The target is an antibiotic biosynthesis monooxygenase from Gammaproteobacteria, or possibly one domain of it. The site of interest spans a helical stretch, the loop after it and a strand near the end of the chain.

Target sequence: MSANIILEIKASTGKIEEVKDFFREILPATRLYEGYISLDVLQNLDDPTELVISECWESREAYQQYFNWRAETGVFEKLASMIEGVPKVRFLENTGI

Starting binder, an 84-residue helical miniprotein: MLTEEEEKLLKEFVKELFEVYFDENGFDFEDAPLLSNKTLGKIVKAVFEKIKESGKDNPEAIYQAIIEVLFEILAAKRKKKEKQ

Modelled complex:
Amino acid sequence: MSANIILEIKASTGKIEEVKDFFREILPATRLYEGYISLDVLQNLDDPTELVISECWESREAYQQYFNWRAETGVFEKLASMIEGVPKVRFLENTGI
Amino acid sequence: MLTEEEEKLLKEFVKELFEVYFDENGFDFEDAPLLSNKTLGKIVKAVFEKIKESGKDNPEAIYQAIIEVLFEILAAKRKKKEKQ
Repeated sequence: MSANIILEIKASTGKIEEVKDFFREILPATRLYEGYISLDVLQNLDDPTELVISECWESREAYQQYFNWRAETGVFEKLASMIEGVPKVRFLENTGI
Repeated sequence: MLTEEEEKLLKEFVKELFEVYFDENGFDFEDAPLLSNKTLGKIVKAVFEKIKESGKDNPEAIYQAIIEVLFEILAAKRKKKEKQ
């Protein structure tokens, strides 16, 4: 079963462009990772410091492997330095409606 | 409420993430402020406490709790580096 993931983050004051550049840097590798289907990086129209990354993967297990790989690469330390709080994650199924 | 199977999976996920992260970065569990010889137990306890605070015990809540603990550890590492 494919999995839809919603990742919500809030950039620290003055850091939104750094966060966007960070995603520009890392996401090409994401798009090549086993089980990747698609993603969009969306910005809240009413709060530009908020980003939503909407992703689709072949399975939750595929996303779990990708998540573990990112943890091993150390990119979370850089992300943590430029966001407020912690990322919020949701795991969803496409209803086909 | 976590089943025994869900608790086992949580312990394996937490163990795998934090051991790989700290070993891959050359960070010894014994040297971390949160990672003494008793530290894996503290990490698992911290994750369970966050799950209880959420009021949920599904895989989403588990991943969220792990992310929260991971980011707390990363913040502590940044403060340690800034003092050195």

All structures and binding effects here are computed, not measured. Each variant is built on the current lead and replaces it only if predicted to be better. The first lead is the starting binder, which cannot be placed reliably on the target.

## Variant 1: three changes in helix 3

The way I see it, F71D, L74R and K81F together are a predicted loss for binding. Two hydrophobic side chains become charged, while a lysine becomes aromatic. Neither design docks convincingly, so contacts cannot explain the difference.

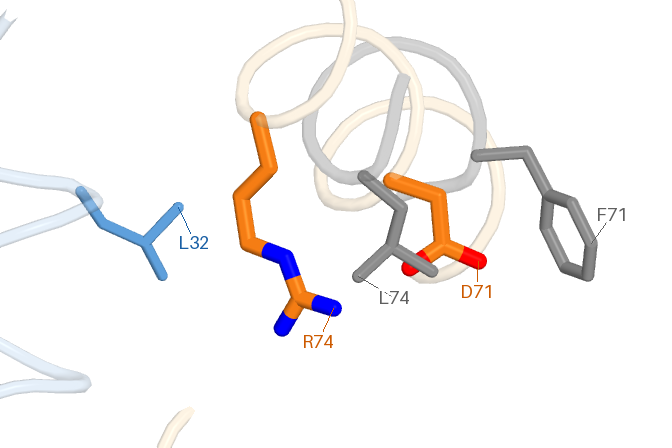
F71D and L74R near target Leu32, with the old binder overlaid on the new pose, old side chains in gray, new in orange and target residues in blue. Here and below, any dashes link polar atoms that lie close in one sampled model; the text follows the consensus of the predictions, so the two can differ.

## Variant 2: positions 24, 68 and 74

Carrying E24D, E68I and L74K, the modelled complex appears less stable than the current lead. Helix 1 gets a shorter acid, and helix 3 gains a greasy residue while losing another. The pose remains uncertain, leaving the cause open.

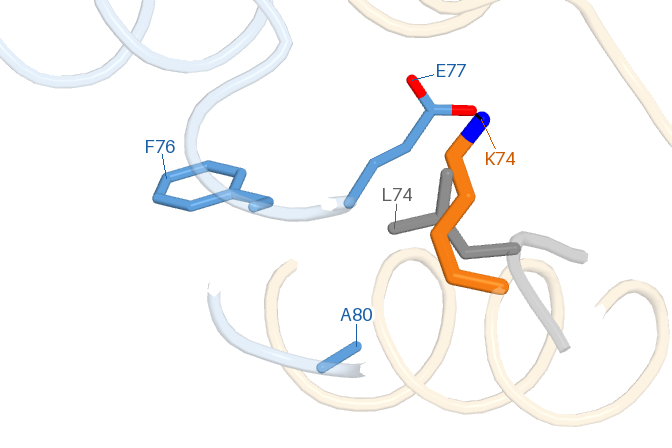
L74K with target Phe76, Glu77 and Ala80.

## Variant 3: helix 1 and both ends of helix 3

Binding-wise, the D23I, P59R, Y63F and A75R variant is predicted to be greatly improved. It becomes the current lead, and a defined interface emerges.

Binder Phe63, without tyrosine's hydroxyl, nestles among the target's hydrophobic Tyr63, Phe67, Val89 and Phe91. Binder Arg75 hydrogen-bonds to the target backbone at Ala80, Ile83 and Gly85, where a helix ends and probably offers free carbonyl oxygens. Binder Arg59 rests against target Arg60 despite their like charges, and Ile23 makes no lasting contact. No single substitution can claim the gain.

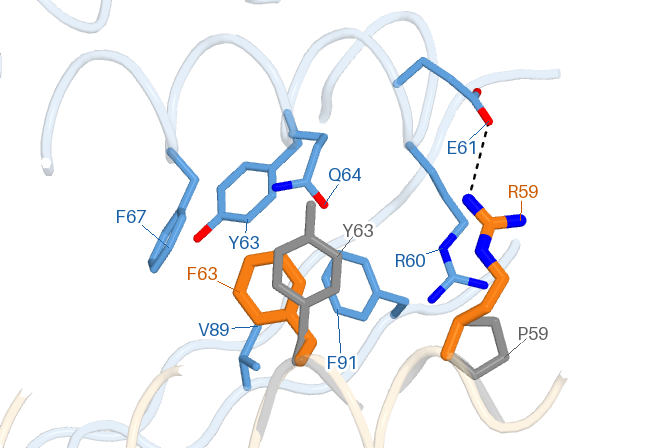
Y63F and P59R with target Arg60, Tyr63, Phe67, Val89 and Phe91.

## Variant 4: positions 41, 45, 75 and 78

Owing to G41P, K45M, R75Y and R78K, the predicted complex weakens sharply. Binder Tyr75 keeps the backbone bonds to target Ile83 and Gly85, though not Ala80, while Met45 loses the lysine's contact with target Asn68. The pose shifts, pulling binder Phe48 off target Gln64 and Phe67. Proline may be distorting helix 2.

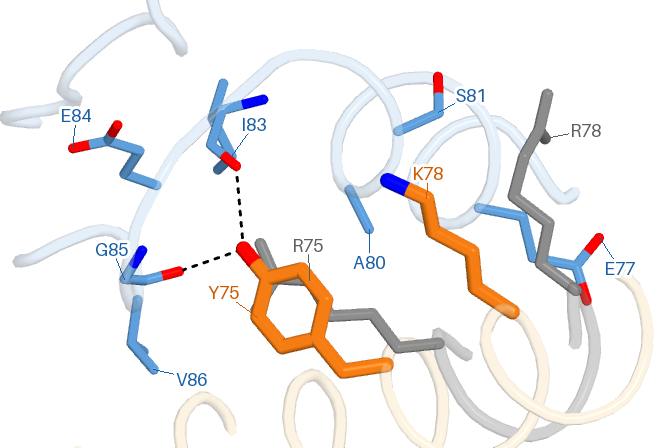
R75Y and R78K with target Ala80, Ser81, Ile83 and Gly85.

## Variant 5: three basic residues

For R59H, R75E and K81H, the computed effect on binding is strongly unfavorable. Binder Glu75 loses the arginine's backbone bonds, as expected of a carboxylate with no hydrogen to donate. His81 gives up a salt bridge to target Glu77, and although His59 still meets target Arg60, the pose moves.

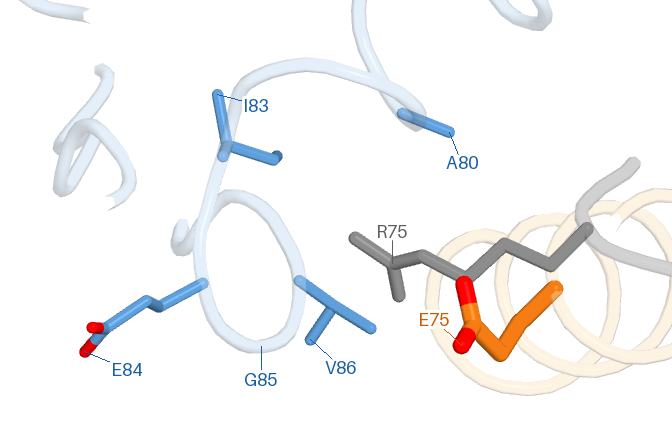
R75E with target Ala80, Ile83 and Gly85.

## Variant 6: along helix 3

The F63W, E68M, F71Q and L74F substitutions greatly reduce predicted affinity, and no reliable pose survives. In the lead, binder Phe71 sits among target Phe76, Ala80, Val86 and Pro87, a nonpolar patch that probably suits glutamine poorly. The larger rings at binder positions 63 and 74 may also crowd the interface.

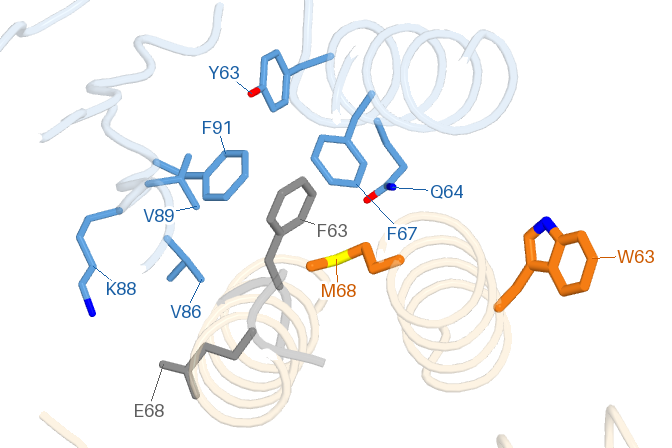
F63W and E68M, overlaid on the earlier pose, with target Tyr63, Phe67, Val86, Lys88 and Phe91.

## Variant 7: positions 48 and 75

As I read it, F48Y with R75E is a large predicted loss for binding. Binder Tyr48 leaves the phenylalanine's place against target Gln64 and Phe67, while Glu75 only grazes target Ala80 and forms no backbone bonds. Helices 2 and 3 each lose a foothold, which may explain why the pose shifts.

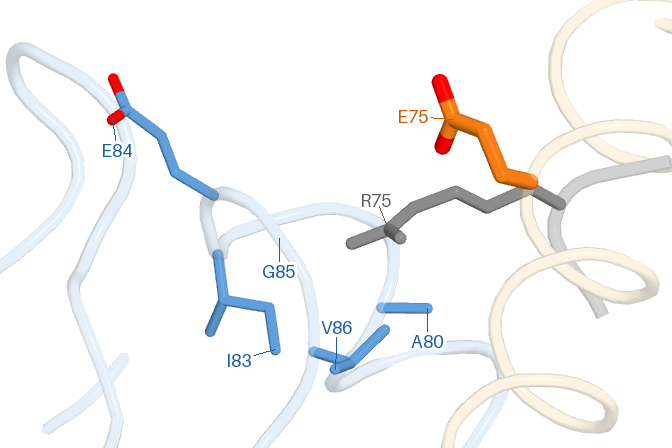
R75E beside target Ala80 and the loop from Ile83 to Val86.

## Variant 8: positions 48, 64, 71 and 75

With F48V, Q64E, F71M and R75E, the modelled complex appears far less stable than the current lead and has no dependable pose. Binder Gln64 had hydrogen-bonded to the target backbone at Pro87 and Val89. Its amide can both donate and accept, whereas glutamate only accepts. Losing two aromatic rings and Arg75 probably compounds the damage.

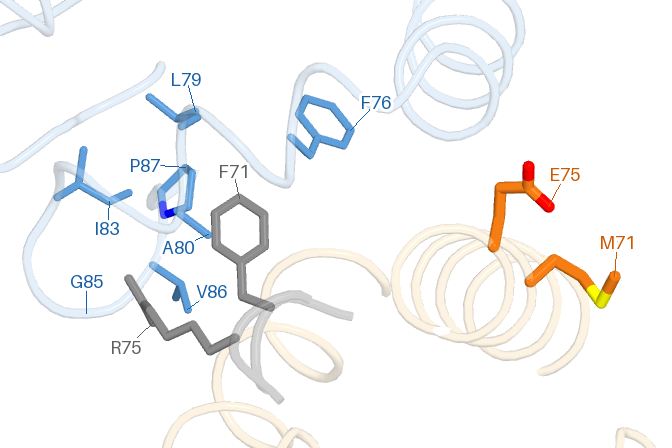
F71M and R75E, overlaid on the earlier pose, with target Phe76, Ala80, Ile83, Gly85 and Pro87.

## Variant 9: positions 37 and 74

In binding terms, the N37E and L74V variant is predicted to be badly impaired. Binder Asn37 had touched target Gly74 and hydrogen-bonded to Glu77. Glutamate does neither, perhaps repelled by that acid. The shorter binder Val74 still reaches target Glu77 but no longer Phe76, and binder Phe48 loses its contacts too.

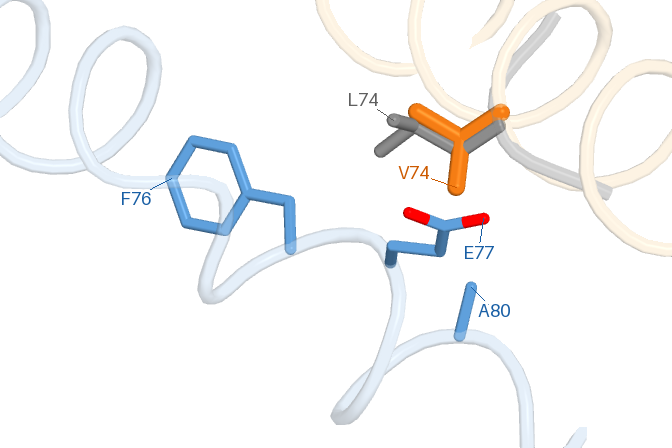
L74V with target Phe76, Glu77 and Ala80.

## Variant 10: a change in every helix

With V20A, N37E, F48K and I67L, the predicted complex weakens. Binder Glu37 and Lys48 both fall away from the target. Binder Leu67 keeps target Phe67 and meets Pro87 but loses Val86 and Val89, suggesting that side-chain shape matters here. Helix 1 picks up contacts, including a faint one from Ala20, that apparently do not compensate.

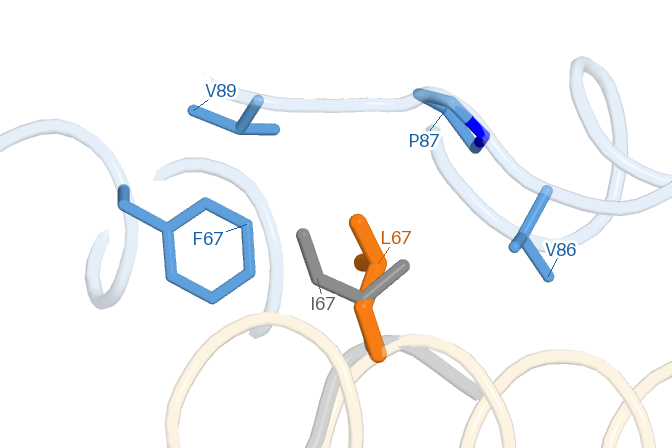
I67L with target Phe67, Val86, Pro87 and Val89.

## Variant 11: positions 42, 70, 78 and 81

The computed effect of K42A, L70N, R78Y and K81R on binding is heavily unfavorable. Binder Tyr78 still meets target Ser81, and Arg81 preserves the salt bridge to target Glu77. The polar Asn70, however, only brushes target Phe76, where leucine sat snugly. That is a plausible cause, though the pose also shifts and binder Asn37 and Phe48 lose contacts.

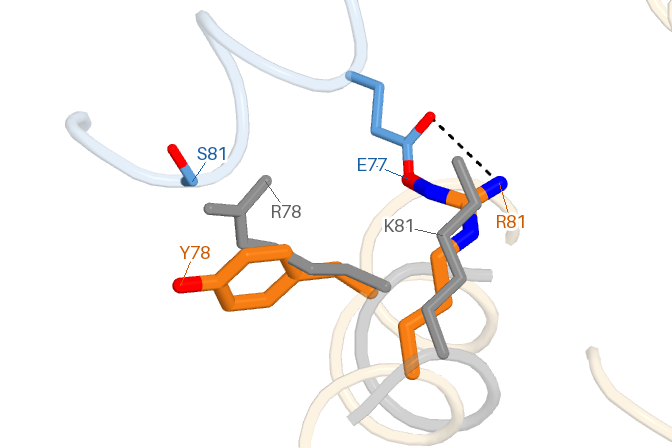
R78Y and K81R with target Glu77 and Ser81.

## Variant 12: positions 59, 71 and 77

The R59N, F71Y and K77R substitutions cut predicted affinity sharply. Binder Tyr71 keeps the phenylalanine's neighbors, Arg77 gains a salt bridge to target Glu77, and Asn59 loosens against target Arg60. These local changes hardly explain so large a drop. It may instead reflect lost contacts from binder Asn37 and Phe48 in helix 2.

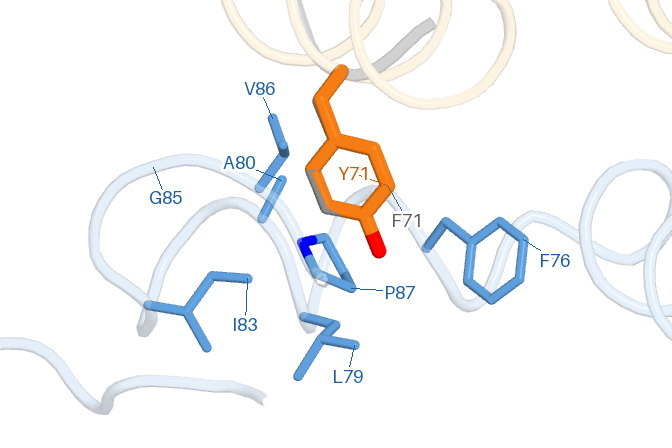
F71Y with target Phe76, Ala80, Val86 and Pro87.

## Variant 13: positions 37, 48, 75 and 78

To my eye, N37Y, F48Q, R75H and R78Y amount to a major predicted loss for binding. Binder Tyr37 retains the bond to target Glu77 and adds contact with Thr73, while Tyr78 stays on target Ser81. But binder Gln48 trades aromatic packing for a hydrogen bond to target Asn68, and His75, perhaps too short, misses the target backbone.

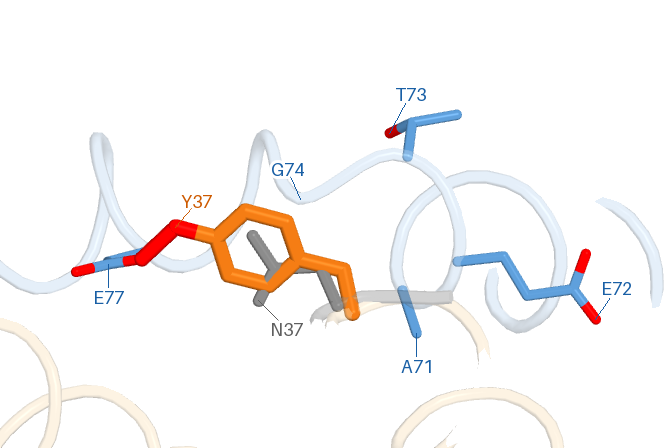
N37Y with target Thr73, Gly74 and Glu77.

## Variant 14: positions 20 and 77

Carrying V20A and K77L, the modelled complex appears more stable than the current lead, and takes its place. Neither new side chain holds onto the target, and the old binder Lys77 only skimmed target Glu77. The benefit may be indirect: helix 2 settles in, with binder Val44 reaching target Phe67 and Ala71, and Asn37 reaching target Thr73.

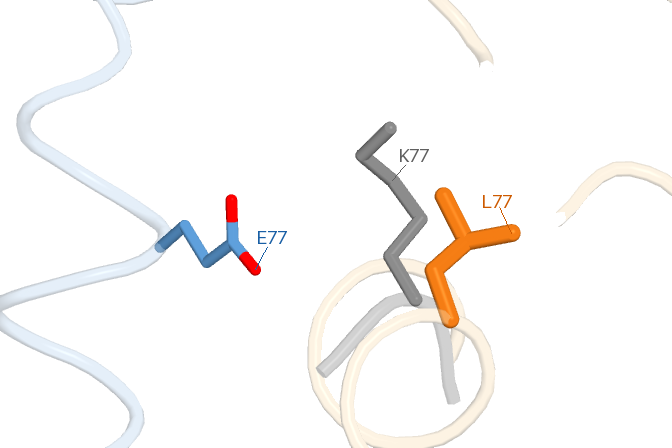
K77L with target Glu77.

## Variant 15: positions 13, 16 and 67

For binding, the F13Q, E16N and I67V variant is predicted to be essentially unchanged, so the lead stays. The helix 1 positions are off the interface. Binder Val67 keeps target Phe67 and Pro87 while losing Val86 and Val89, so a smaller branched side chain seems tolerable in this combination.

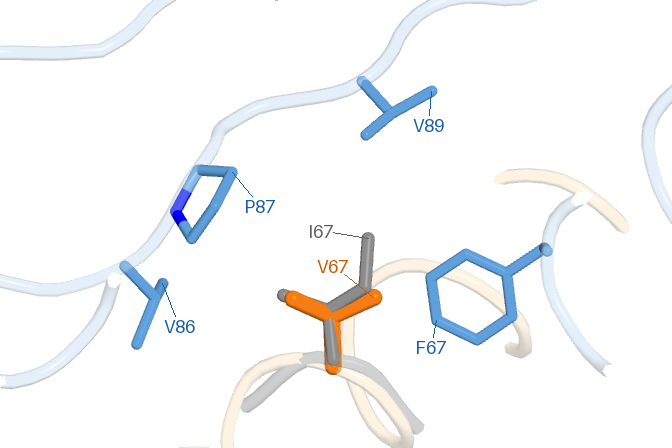
I67V with target Phe67, Val86, Pro87 and Val89.

## Variant 16: positions 48, 64, 68 and 74

Owing to F48V, Q64L, E68F and L74F, the predicted complex weakens drastically and can no longer be placed with confidence. Leucine cannot make binder Gln64's bonds to the target backbone, and valine lacks Phe48's reach toward target Phe67. Extra hydrophobic bulk on helix 3 does not appear to replace those specific fits.

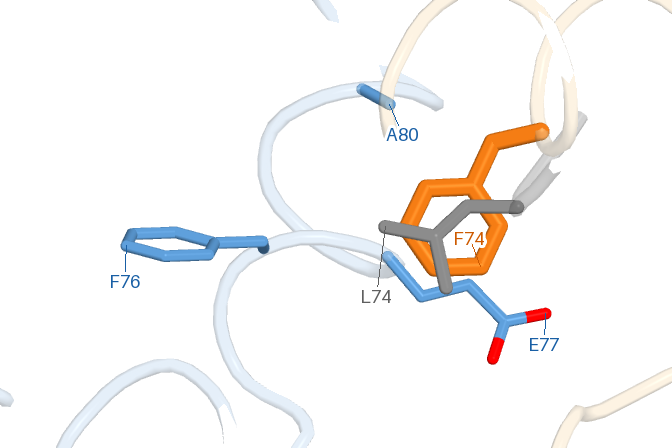
L74F with target Phe76, Glu77 and Ala80.

## Variant 17: three changes in helix 1

For F13Q, E16N and F22L, the computed effect on binding is favorable, and this variant becomes the current lead. None of these binder positions has a lasting target contact before or after, so contacts do not explain the gain. One possibility is a subtle change in how helix 1 supports the other helices.

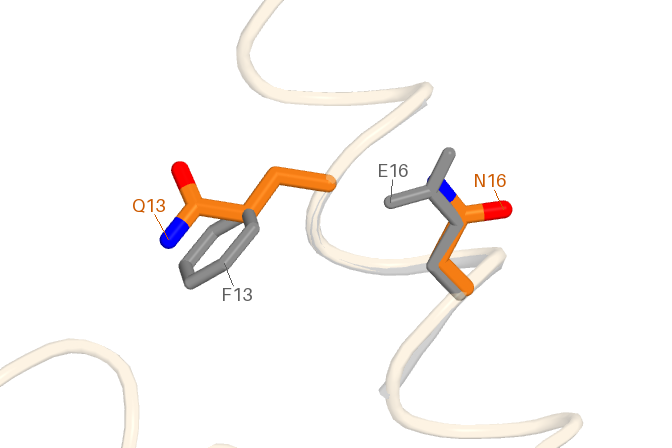
F13Q and E16N, with no target residue near enough to draw.

## Variant 18: positions 40, 70, 71 and 75

The L40F, L70I, F71Y and R75Y substitutions are about neutral for predicted affinity and are not kept. Binder Phe40 meets target Ala71 more fully, and Ile70 touches target Phe67 as well as Phe76. Binder Tyr71 exchanges target Phe76, Leu79 and Val86 for Ile83, while Tyr75 bonds to the target backbone at Ile83 and Gly85. These tyrosines therefore need not have caused the losses in variants 4 and 12.

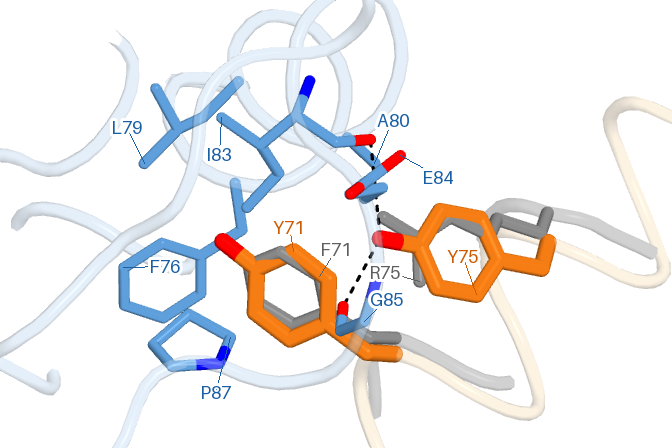
F71Y and R75Y with target Phe76, Leu79, Ala80, Ile83, Gly85 and Pro87.

## Variant 19: positions 46 and 59

The way I see it, A46K with R59E is a predicted non-event for binding, and the lead stands. Binder Lys46 stays clear of the target. Binder Glu59 replaces a like-charge pairing with a salt bridge to target Arg60, but gives up arginine's bridge to target Glu61. With both charges on offer, the trade may simply cancel.

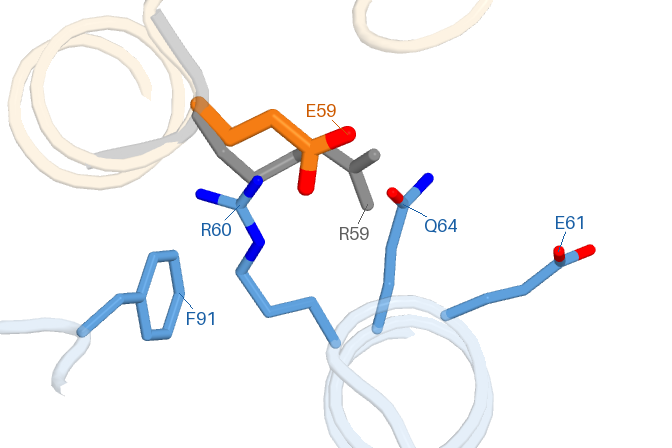
R59E with target Arg60, Glu61 and Phe91.

## What this target wants

The best design is variant 17, which carries F13Q, E16N, V20A, F22L, D23I, P59R, Y63F, A75R and K77L. It has a confidently modelled interface and is predicted to bind far better than the starting binder.

Final sequence: MLTEEEEKLLKEQVKNLFEAYLIENGFDFEDAPLLSNKTLGKIVKAVFEKIKESGKDNREAIFQAIIEVLFEILRALRKKKEKQ

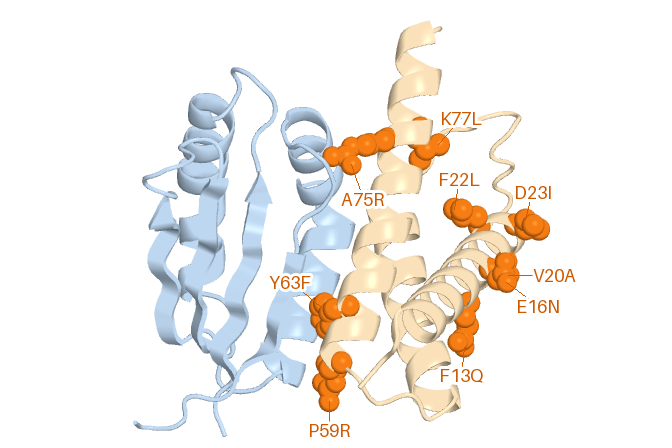
The final complex, with the target in pale blue, the binder in pale orange and side chains that differ from the start as orange spheres.

The predictions favor a hydrophobic stripe on binder helix 3. Phe63 and Ile67 cover the surface around target Phe67, from Tyr63 and Phe91 to Pro87, while Leu70, Phe71 and Leu74 gather around target Phe76. Helix 2 adds Val44 and Phe48 against target Phe67, with neutral, polar Asn37 near target Gly74.

They also favor hydrogen-bond donors facing the target backbone: binder Gln64 at target Pro87 and Val89, and a long donor at binder position 75 for target Ile83 and Gly85. Arginine is the choice there, with tyrosine tolerated in one combination. At the edges, binder Lys81 pairs with target Glu77, and binder position 59 seems to accept either charge.

The changes to avoid, going by these predictions, are glutamate at binder positions 37, 64 or 75, small polar residues in the hydrophobic stripe, extra bulk at 63 or 74, and replacing Phe48. Because substitutions always came in groups, each of these preferences is an inference.